# Fitting a helical minibinder to a plasmid stabilization system protein

A protein surface that mixes oily and polar side chains makes conflicting demands on a binder. Nonpolar groups gain from being shielded from water, whereas polar groups pay for burial unless they find a new partner. Such a mixture, spread over strands, loops and a short stretch of helix, made up the site on this target, a plasmid stabilization system protein from Hyphomicrobiales. The sequence shown may be just one domain of it.

Target sequence: MREIKESESFGAAVTALGGYRAIDKAMEAIVEGLYRNPFGFDSHQNDWCSFRYARTKRIDSIPPLIVIFTIEENGDVVLQHVEEDDNPYIE

Starting binder, 87 residues: GSEEERRELLRELERTAERLEEKAEEYERRDPEAGREFRSLLRSIQSLMEMLRSIDDEEGGEDFRMLRIIAQILMNNSEDLARRLSQ

Predicted structure:
């Protein structure tokens, strides 16, 4: 069973964006993808880290977001960070 | 511009590395598991600093953005670990 957890760093980032209600629809789409296949998301990976990221498009009043997460050895997903994606032309 | 941002980030990472080294030494004998956690974070911070030093000044886009985000995550994790263990 895969769980999706939130780090303190993610919680702080959500607060900076205005709280969960400010981004809830964007997060729903990402969470569905994370339950289905977190390994299907792009990664920034090297010998000492393996961070993956998911991007959204604008959804209603929610700007495009980029969400950073990691995958633990047991397959659980840990949400690490979220911010506005101010460089959308890079995919 | 982005070169100044990189230098500022490197300075923050250097300070974090110094604090992690002090914590790792502090806990090494009395709580070896905590000492190992601090050492692991220290190695990650040092690796990130090497990567930041090696990126091209002309690469202000996705590479620097991702390294900056990773740096914030690692620095936050370092502070959280220190806070938990000081309680």
């Amino acid at each position: 069973m895969r769980e999706i957890k939130e780090s303190e760093s993610f919680g702080a980032a959500v607060t900076a964006l205005g709280g969960y209600r400010a981004i809830d629809k964007a997060m729903e789409a990402i969470v569905e993808g994370l339950y289905r296949n977190p390994f299907g998301f792009d990664s920034h990976q090297n010998d000492w880290c393996s961070f993956r990221y998911a991007r959204t498009k604008r959804i209603d009043s929610i700007p495009p977001l980029i969400v950073i997460f990691t995958i633990e050895e047991n397959g659980d997903v840990v949400l690490q960070h979220v911010e506005e994606d101010d460089n959308p032309y890079i995919e | 511009g982005s070169e100044e941002e990189r230098r500022e980030l490197l300075r923050e990472l250097e300070r974090t590395a110094e604090r992690l080294e002090e914590k790792a030494e502090e806990y090494e004998r009395r709580d070896p598991e905590a000492g190992r956690e601090f050492r692991s974070l220290l190695r990650s911070i040092q690796s990130l600093m090497e990567m930041l030093r090696s990126i091209d000044d002309e690469e202000g886009g996705e590479d620097f953005r991702m390294l900056r985000i990773i740096a914030q995550i690692l620095m936050n994790n370092s502070e959280d670990l220190a806070r938990r263990l000081s309680q």

All structures and binding effects described here were computed, and none was measured. A script chose the replacements, and each mutant was built from and compared with the working design, meaning the best one up to that point. At the outset this was the starting binder, which could not be placed on the target with any confidence.

## The binder's second and third helices

The first mutant, S47G in helix 2, left the modelled interface about the same. Glycine has no side chain and makes a helix more flexible, but neither version had a dependable position on the target, so little could be learned about this residue. The starting binder remained the working design.

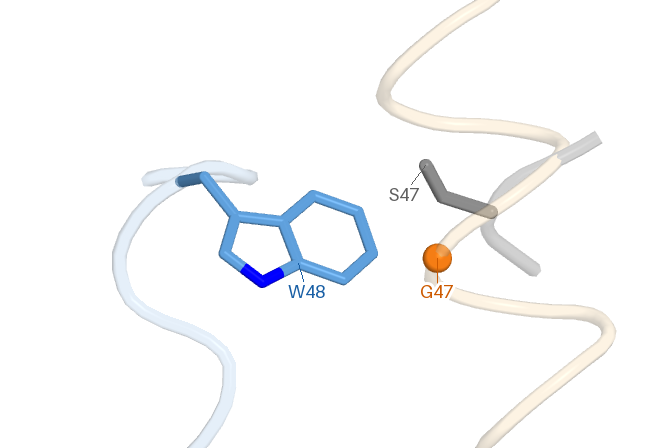
Close-up of binder replacement S47G near the target's W48, with the old side chain in gray, the new one in orange and target residues in blue. The close-ups each come from a single predicted structure, whose polar contacts are dashed; the text follows the consensus of the predictions, so the two can differ.

I73V, in helix 3, also made no appreciable difference. Valine is isoleucine with one carbon fewer, and this small trim left the binder's placement as uncertain as before. It was not kept.

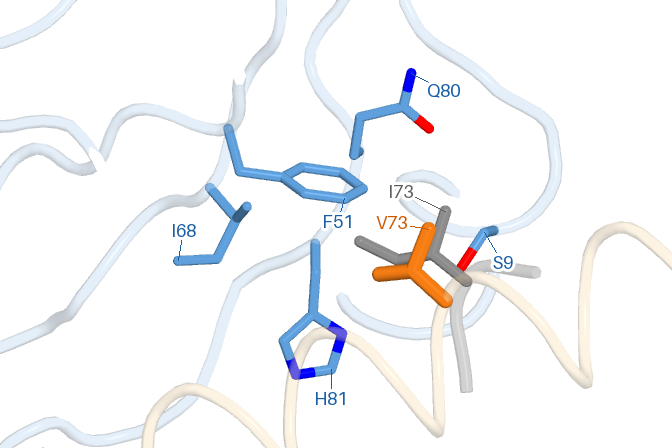
Close-up of binder replacement I73V with the target's S9, F51, I68, Q80 and H81.

With I70T, in the same helix, the modelled interface improved greatly. The binder now took up a well-defined position, in which T70 formed a hydrogen bond to the target's N46 and rested against its W48 and C49, all loop residues. Threonine branches close to the backbone as isoleucine does, but one branch is a hydroxyl. It plausibly suited this loop because it could satisfy a polar amide while still offering a methyl group to the nonpolar neighbors. This mutant became the working design.

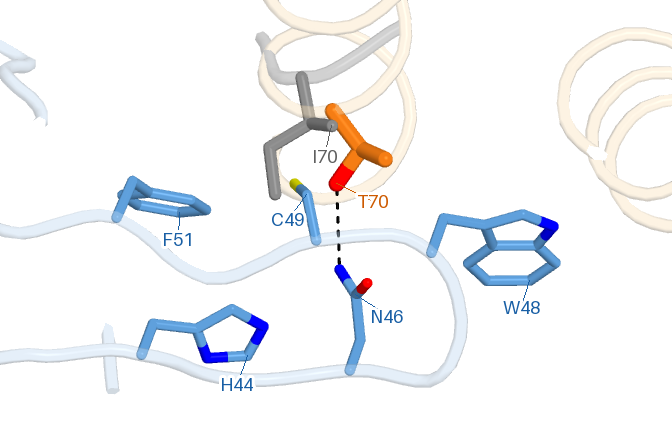
Close-up of binder replacement I70T with the target's H44, N46, W48, C49 and F51.

## Helix 3 and the target's C-terminal region

E62G had a neutral effect on the modelled interface. The glutamate, in helix 3, had only grazed the target's N87 and I90, and the glycine made similarly faint contact with the target's Y89. There was apparently little to lose here, and the working design retained E62.

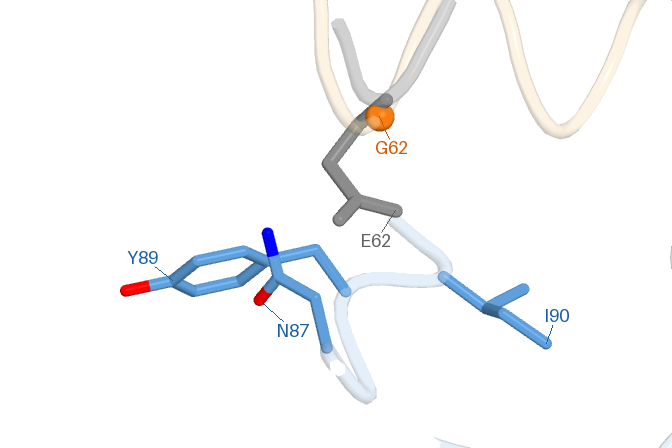
Close-up of binder replacement E62G with the target's N87, Y89 and I90.

The modelled interface deteriorated with S47P + R65G. Binder S47 had lain against the target's W48 and hydrogen-bonded to it, whereas proline hardly reached that residue. Binder R65, in helix 3, had formed salt bridges with the target's E83 and D85 and hydrogen bonds to the backbone of E84 and N87, and glycine held none of these.

Other contacts shifted too. Binder I73, for example, moved from the target's C49 to its I68, and binder L67 left the target's W48. Both replacements removed polar interactions and both can destabilize a helix, so the loss could not be assigned to either one. The pair was discarded.

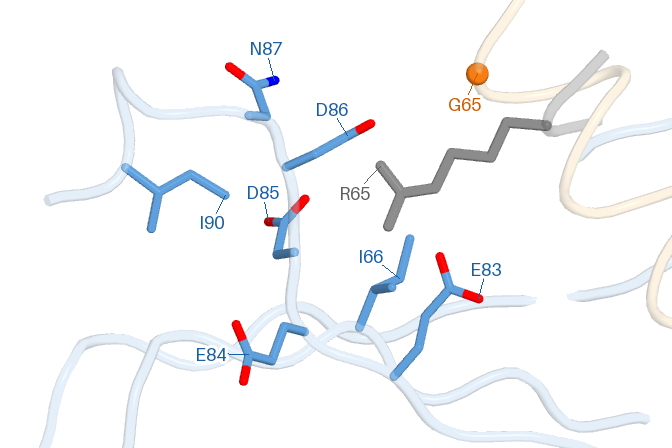
Close-up of binder replacement R65G with the target's I66, E83, E84, D85, D86, N87 and I90.

R83Q, toward the end of helix 3, neither improved nor weakened the modelled interface. The arginine had been in marginal contact with the target's E8, and the glutamine found no lasting partner. Small rearrangements elsewhere, including binder R65 approaching the like-charged R55 of the target, had no net effect. Opposite charges that scarcely meet probably contribute little. The working design stayed as it was.

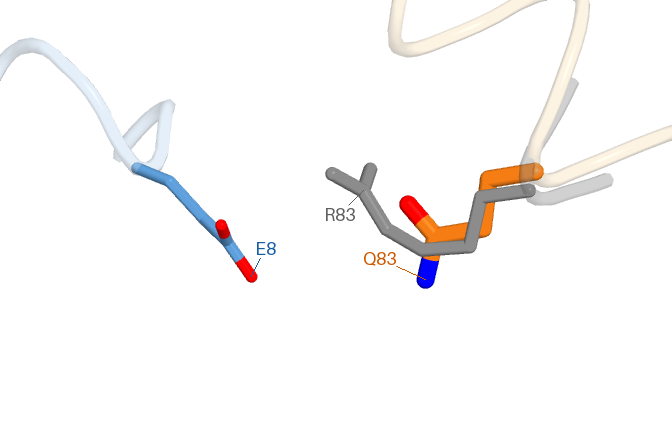
Close-up of binder replacement R83Q with the target's E8.

After M66P, the modelled interface was essentially unchanged. The methionine had reached the target's H44, F51 and I90, while proline touched only H44, suggesting that the longer reach was dispensable. Proline lacks the backbone NH used in helical hydrogen bonding, and its position near the start of helix 3 may have softened that cost. It was not carried forward.

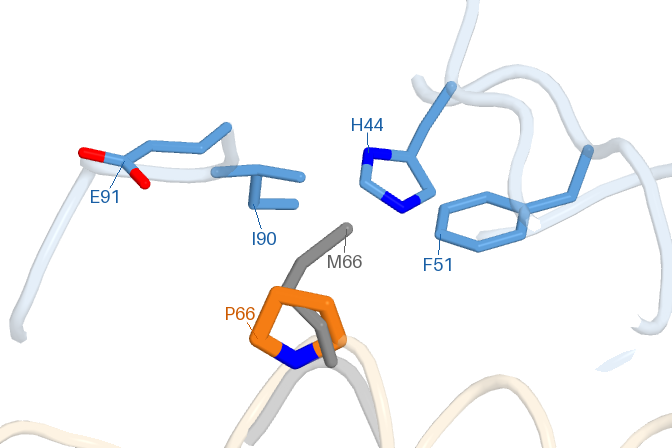
Close-up of binder replacement M66P with the target's H44, F51, I90 and E91.

## Helix 2 and the target's tryptophan loop

S44N left the modelled interface much as it was. The serine had brushed the target's W48, and the larger asparagine lay more fully against it. Closer contact alone brought no predicted benefit, so S44 stayed.

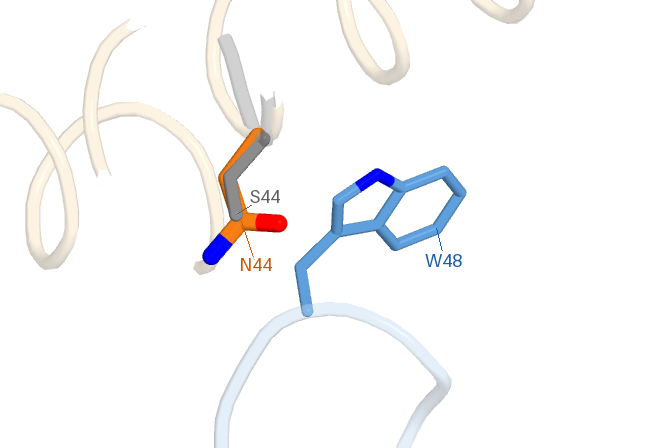
Close-up of binder replacement S44N with the target's W48.

One turn along helix 2, S47L caused the modelled interface to deteriorate. Leucine might seem a natural partner for an aromatic ring, yet it made only glancing contact with the target's W48 and could not reproduce the serine's hydrogen bond. Tryptophan has a polar NH as well as a greasy surface, and this binder position seemed to call for a polar partner. The serine was retained.

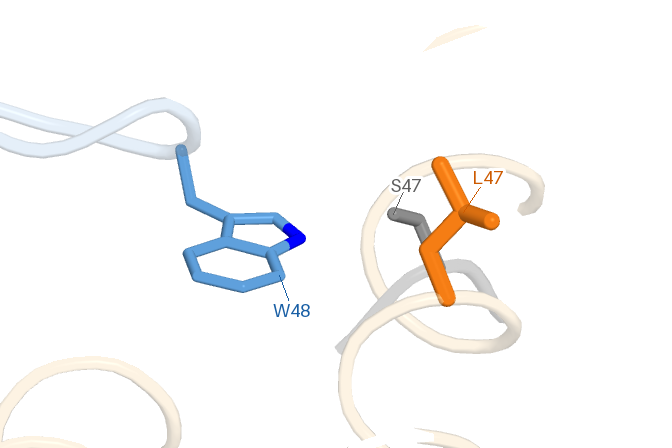
Close-up of binder replacement S47L with the target's W48.

The modelled interface also deteriorated with L48A. Binder L48 had sat against the target's W48, which alanine's lone methyl could scarcely reach. Contacts from helix 3 slipped as well: binder R65 and N76 lost hydrogen bonds to the target's backbone at N87 and Q80, respectively, and binder M66 left the target's I90. The leucine, which was kept, may therefore have helped seat the whole binder as well as covering the ring.

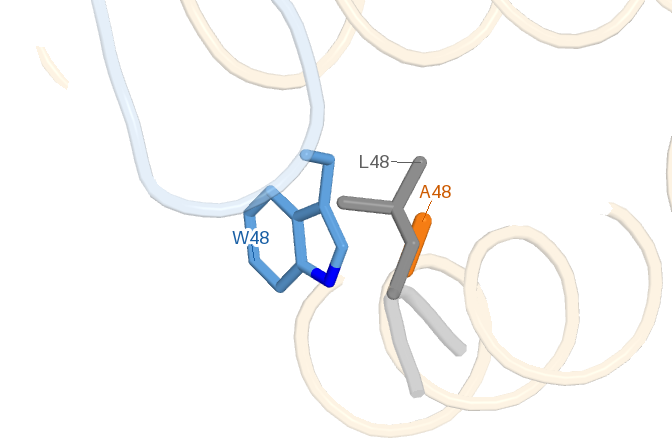
Close-up of binder replacement L48A with the target's W48.

S47I made the modelled interface deteriorate sharply, and it was rejected. Isoleucine did lie against the target's W48, but the serine's hydrogen bond was gone, and binder L67 lost its own contact with that tryptophan. Nonpolar contact evidently did not substitute for the polar one. Branching near the backbone may have made isoleucine more awkward than leucine, although the contacts did not fully explain the size of the drop.

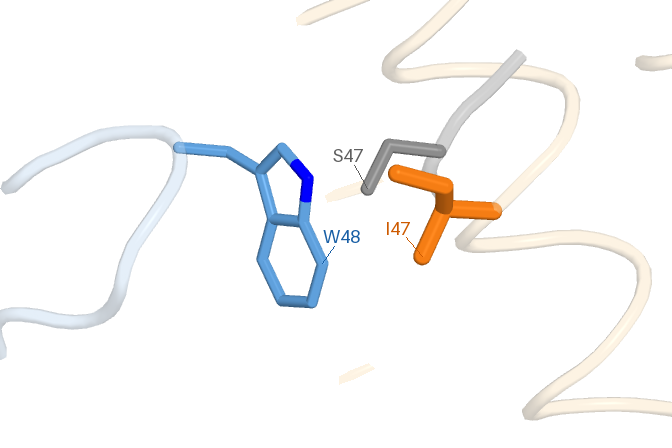
Close-up of binder replacement S47I with the target's W48.

## The target's strands and their margins

R65W + M66I improved the modelled interface. At binder position 65, the arginine's salt bridges and backbone hydrogen bonds gave way to a tryptophan that lay across the target's F51, I66 and I68 and hydrogen-bonded to its E83. At binder position 66, isoleucine kept the methionine's contact with the target's H44 but gave up F51 and I90.

An indole ring can cover hydrophobic strand residues while donating a hydrogen bond to a nearby carboxylate, which makes the tryptophan an attractive explanation. Neither replacement was tested alone, however, so the gain belonged to the pair. Both entered the working design.

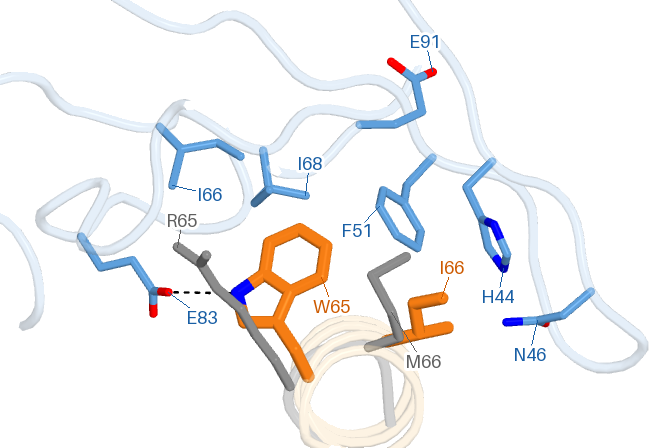
Close-up of binder replacements R65W + M66I with the target's H44, N46, F51, I66, I68, E83 and E91.

With R68N, in helix 3, the modelled interface deteriorated. The arginine had formed a salt bridge with the target's E83, while the shorter, neutral asparagine made no persistent contact. Binder W65 shifted from the target's F51 toward E83, and binder N76 lost its hydrogen bond to the backbone of the target's Q80. A long, positive side chain probably both complemented the acid and steadied the helix against the strands. R68 stayed in place.

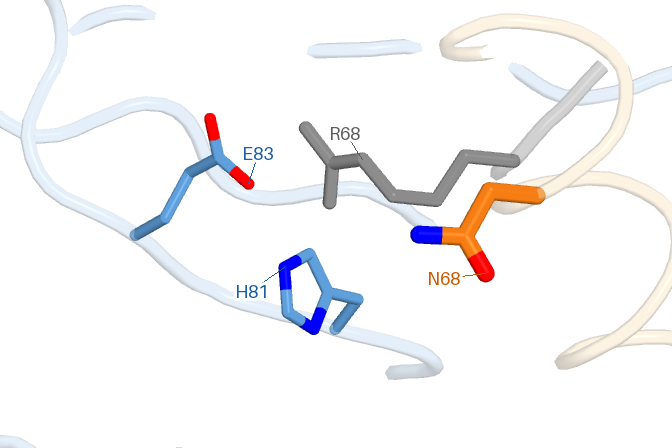
Close-up of binder replacement R68N with the target's H81 and E83.

G61E produced no real change in the modelled interface. Neither residue engaged the target consistently from this spot at the beginning of helix 3. Binder E62 gained contact with the target's Y89, and binder I69 with its H81, but these additions brought no advantage, and the glycine remained.

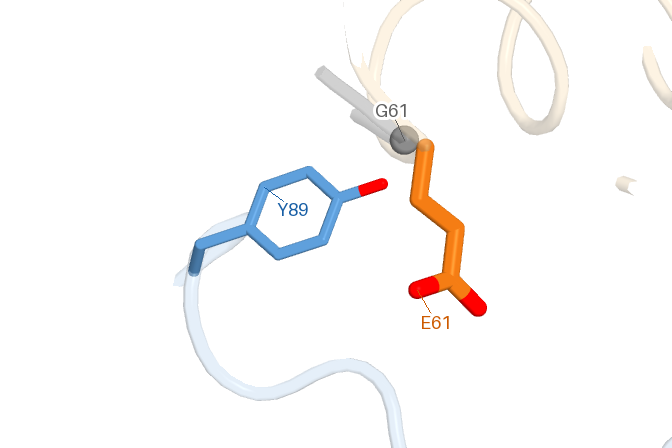
Close-up of binder replacement G61E with the target's Y89.

The modelled interface held steady with S44N + D57E. In this working design, binder residue 44 hydrogen-bonded to the target's W48 through its backbone, a bond that survived the new side chain, and asparagine again added some contact with the tryptophan. Binder residue 57, in a loop, stayed clear of the target as either acid. Binder W65 also reached the target's N87 and I90, to no net effect. Neither replacement was adopted.

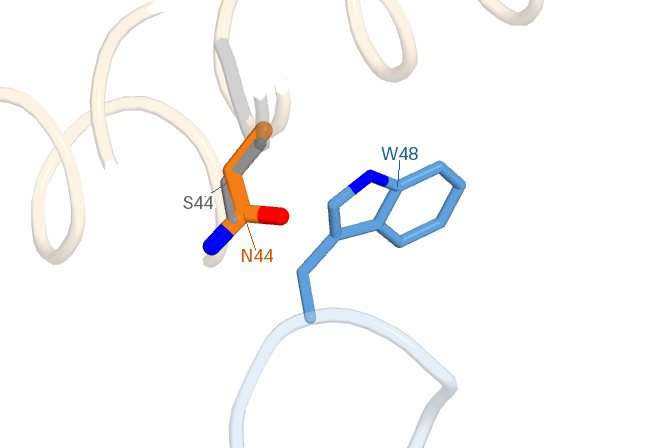
Close-up of binder replacement S44N with the target's W48.

## The binder's helical face, from loop to strands

L48W led to a large deterioration of the modelled interface. The binder's new tryptophan still touched the target's W48, as the leucine had, but binder L67 and T70 both lost contact with that residue. Binder W65 also lost its hydrogen bond to the target's E83 and picked up the target's Y53. The bulky ring probably crowded its neighbors out of position. With alanine apparently too small and tryptophan too large, the working design kept its medium-sized leucine.

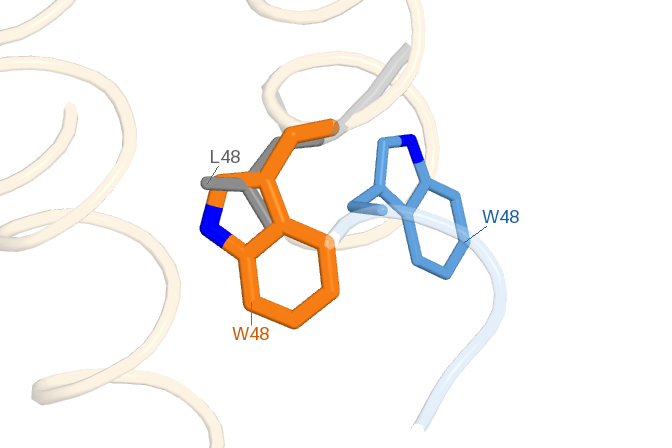
Close-up of binder replacement L48W with the target's W48.

Under W65R + N76D, the modelled interface deteriorated severely, to the point that the binder could no longer be placed reliably. The pair removed binder W65, with its cover over the target's strands and its bond to E83. It also removed binder N76, which had hydrogen-bonded to the target's S7, S9 and Q80, including the Q80 backbone.

Aspartate resembles asparagine in shape, but it cannot donate side-chain hydrogen bonds, and it would bring a negative charge near the target's E8. Arginine at binder position 65 had been compatible with a well-defined complex earlier, which casts some suspicion on N76D. The effects were not separated, though, and both replacements were dropped.

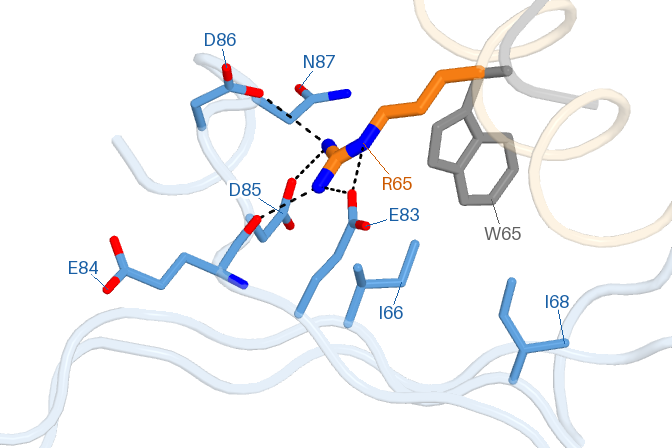
Close-up of binder replacement W65R with the target's I66, I68, E83, E84, D85, D86 and N87.

E62I left the modelled interface about level with that of the working design. The glutamate had no stable partner, whereas isoleucine settled against the target's Y89 and I90. Binder W65 gained contact with the target's I90 too, and binder I69 with its H81. As with glycine at position 62, the change mattered little, perhaps because the target's chain end offered a poor anchor. It was not kept.

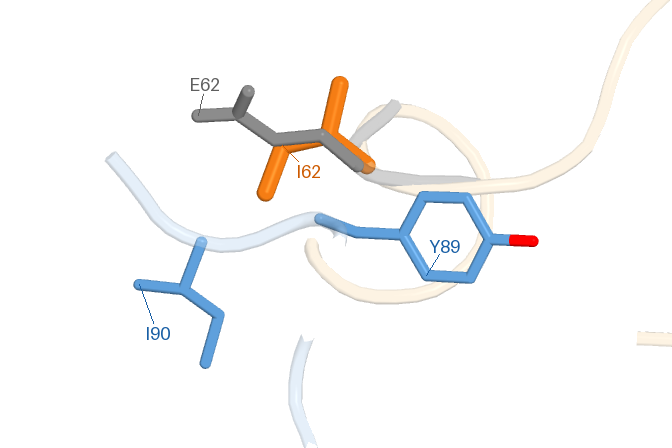
Close-up of binder replacement E62I with the target's Y89 and I90.

For S47E + I69V, the modelled interface was again comparable. Glutamate at binder position 47 preserved the hydrogen bond to the target's W48 and also lay against it, while valine at binder position 69 maintained isoleucine's contacts with the target's F51 and I68. Binder S44 and L67 lost their links to the target's W48. The result fitted a preference for hydrogen bonding at position 47, although opposing effects of the paired replacements could not be excluded. The working design was left unchanged.

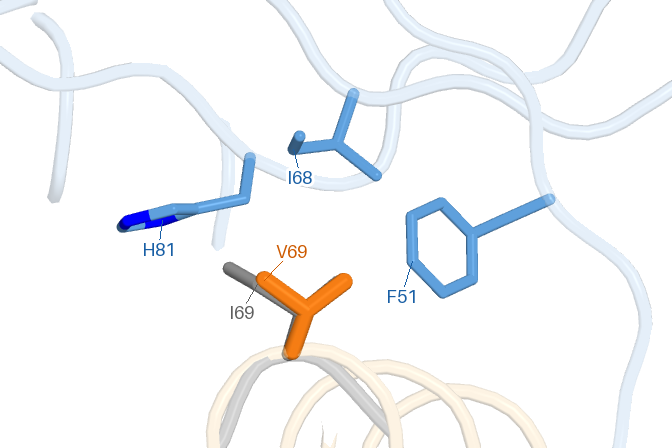
Close-up of binder replacement I69V with the target's F51, I68 and H81.

## The interface as a whole

The best design carried R65W + M66I + I70T. Its modelled interface was greatly improved over that of the starting binder and was predicted with confidence.

Final sequence: GSEEERRELLRELERTAERLEEKAEEYERRDPEAGREFRSLLRSIQSLMEMLRSIDDEEGGEDFWILRITAQILMNNSEDLARRLSQ

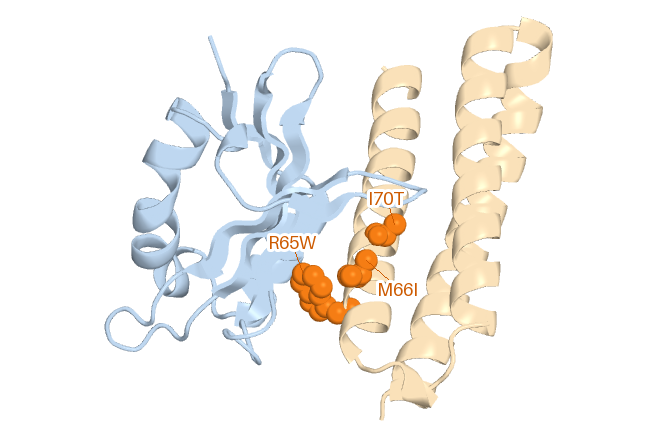
The whole final complex, with the target in pale blue, the binder in pale orange and the side chains that differ from the start as orange spheres.

At the target's loop, the predictions favored surrounding W48 with a mixture of polar and nonpolar groups. Binder T70, the only replacement that improved the modelled interface on its own, combined contact there with a hydrogen bond to the target's N46. Binder position 47 did best with a hydrogen-bonding side chain and position 48 with a medium-sized aliphatic one. Binder M51, L67 and L74 completed the cover, though they were never varied.

Over the target's strands, the predictions favored hydrophobic cover with polar partners at its edge. Binder W65, adopted together with I66, shared the target's F51 with binder I69 and I73, while binder W65 and the positively charged R68 both engaged the target's E83. Farther along, the neutral amides of binder Q72 and N76 bonded to the target's S9, and N76 also to its S7 and Q80.

The predictions argued against purely nonpolar side chains at binder position 47, very small or very bulky ones at 48, loss of the long positive side chain at 68, and arginine at 65 combined with aspartate at 76. The replacements tried at binder positions 44, 57, 61, 62 and 83 offered no predicted gain, even when they added contact with the target.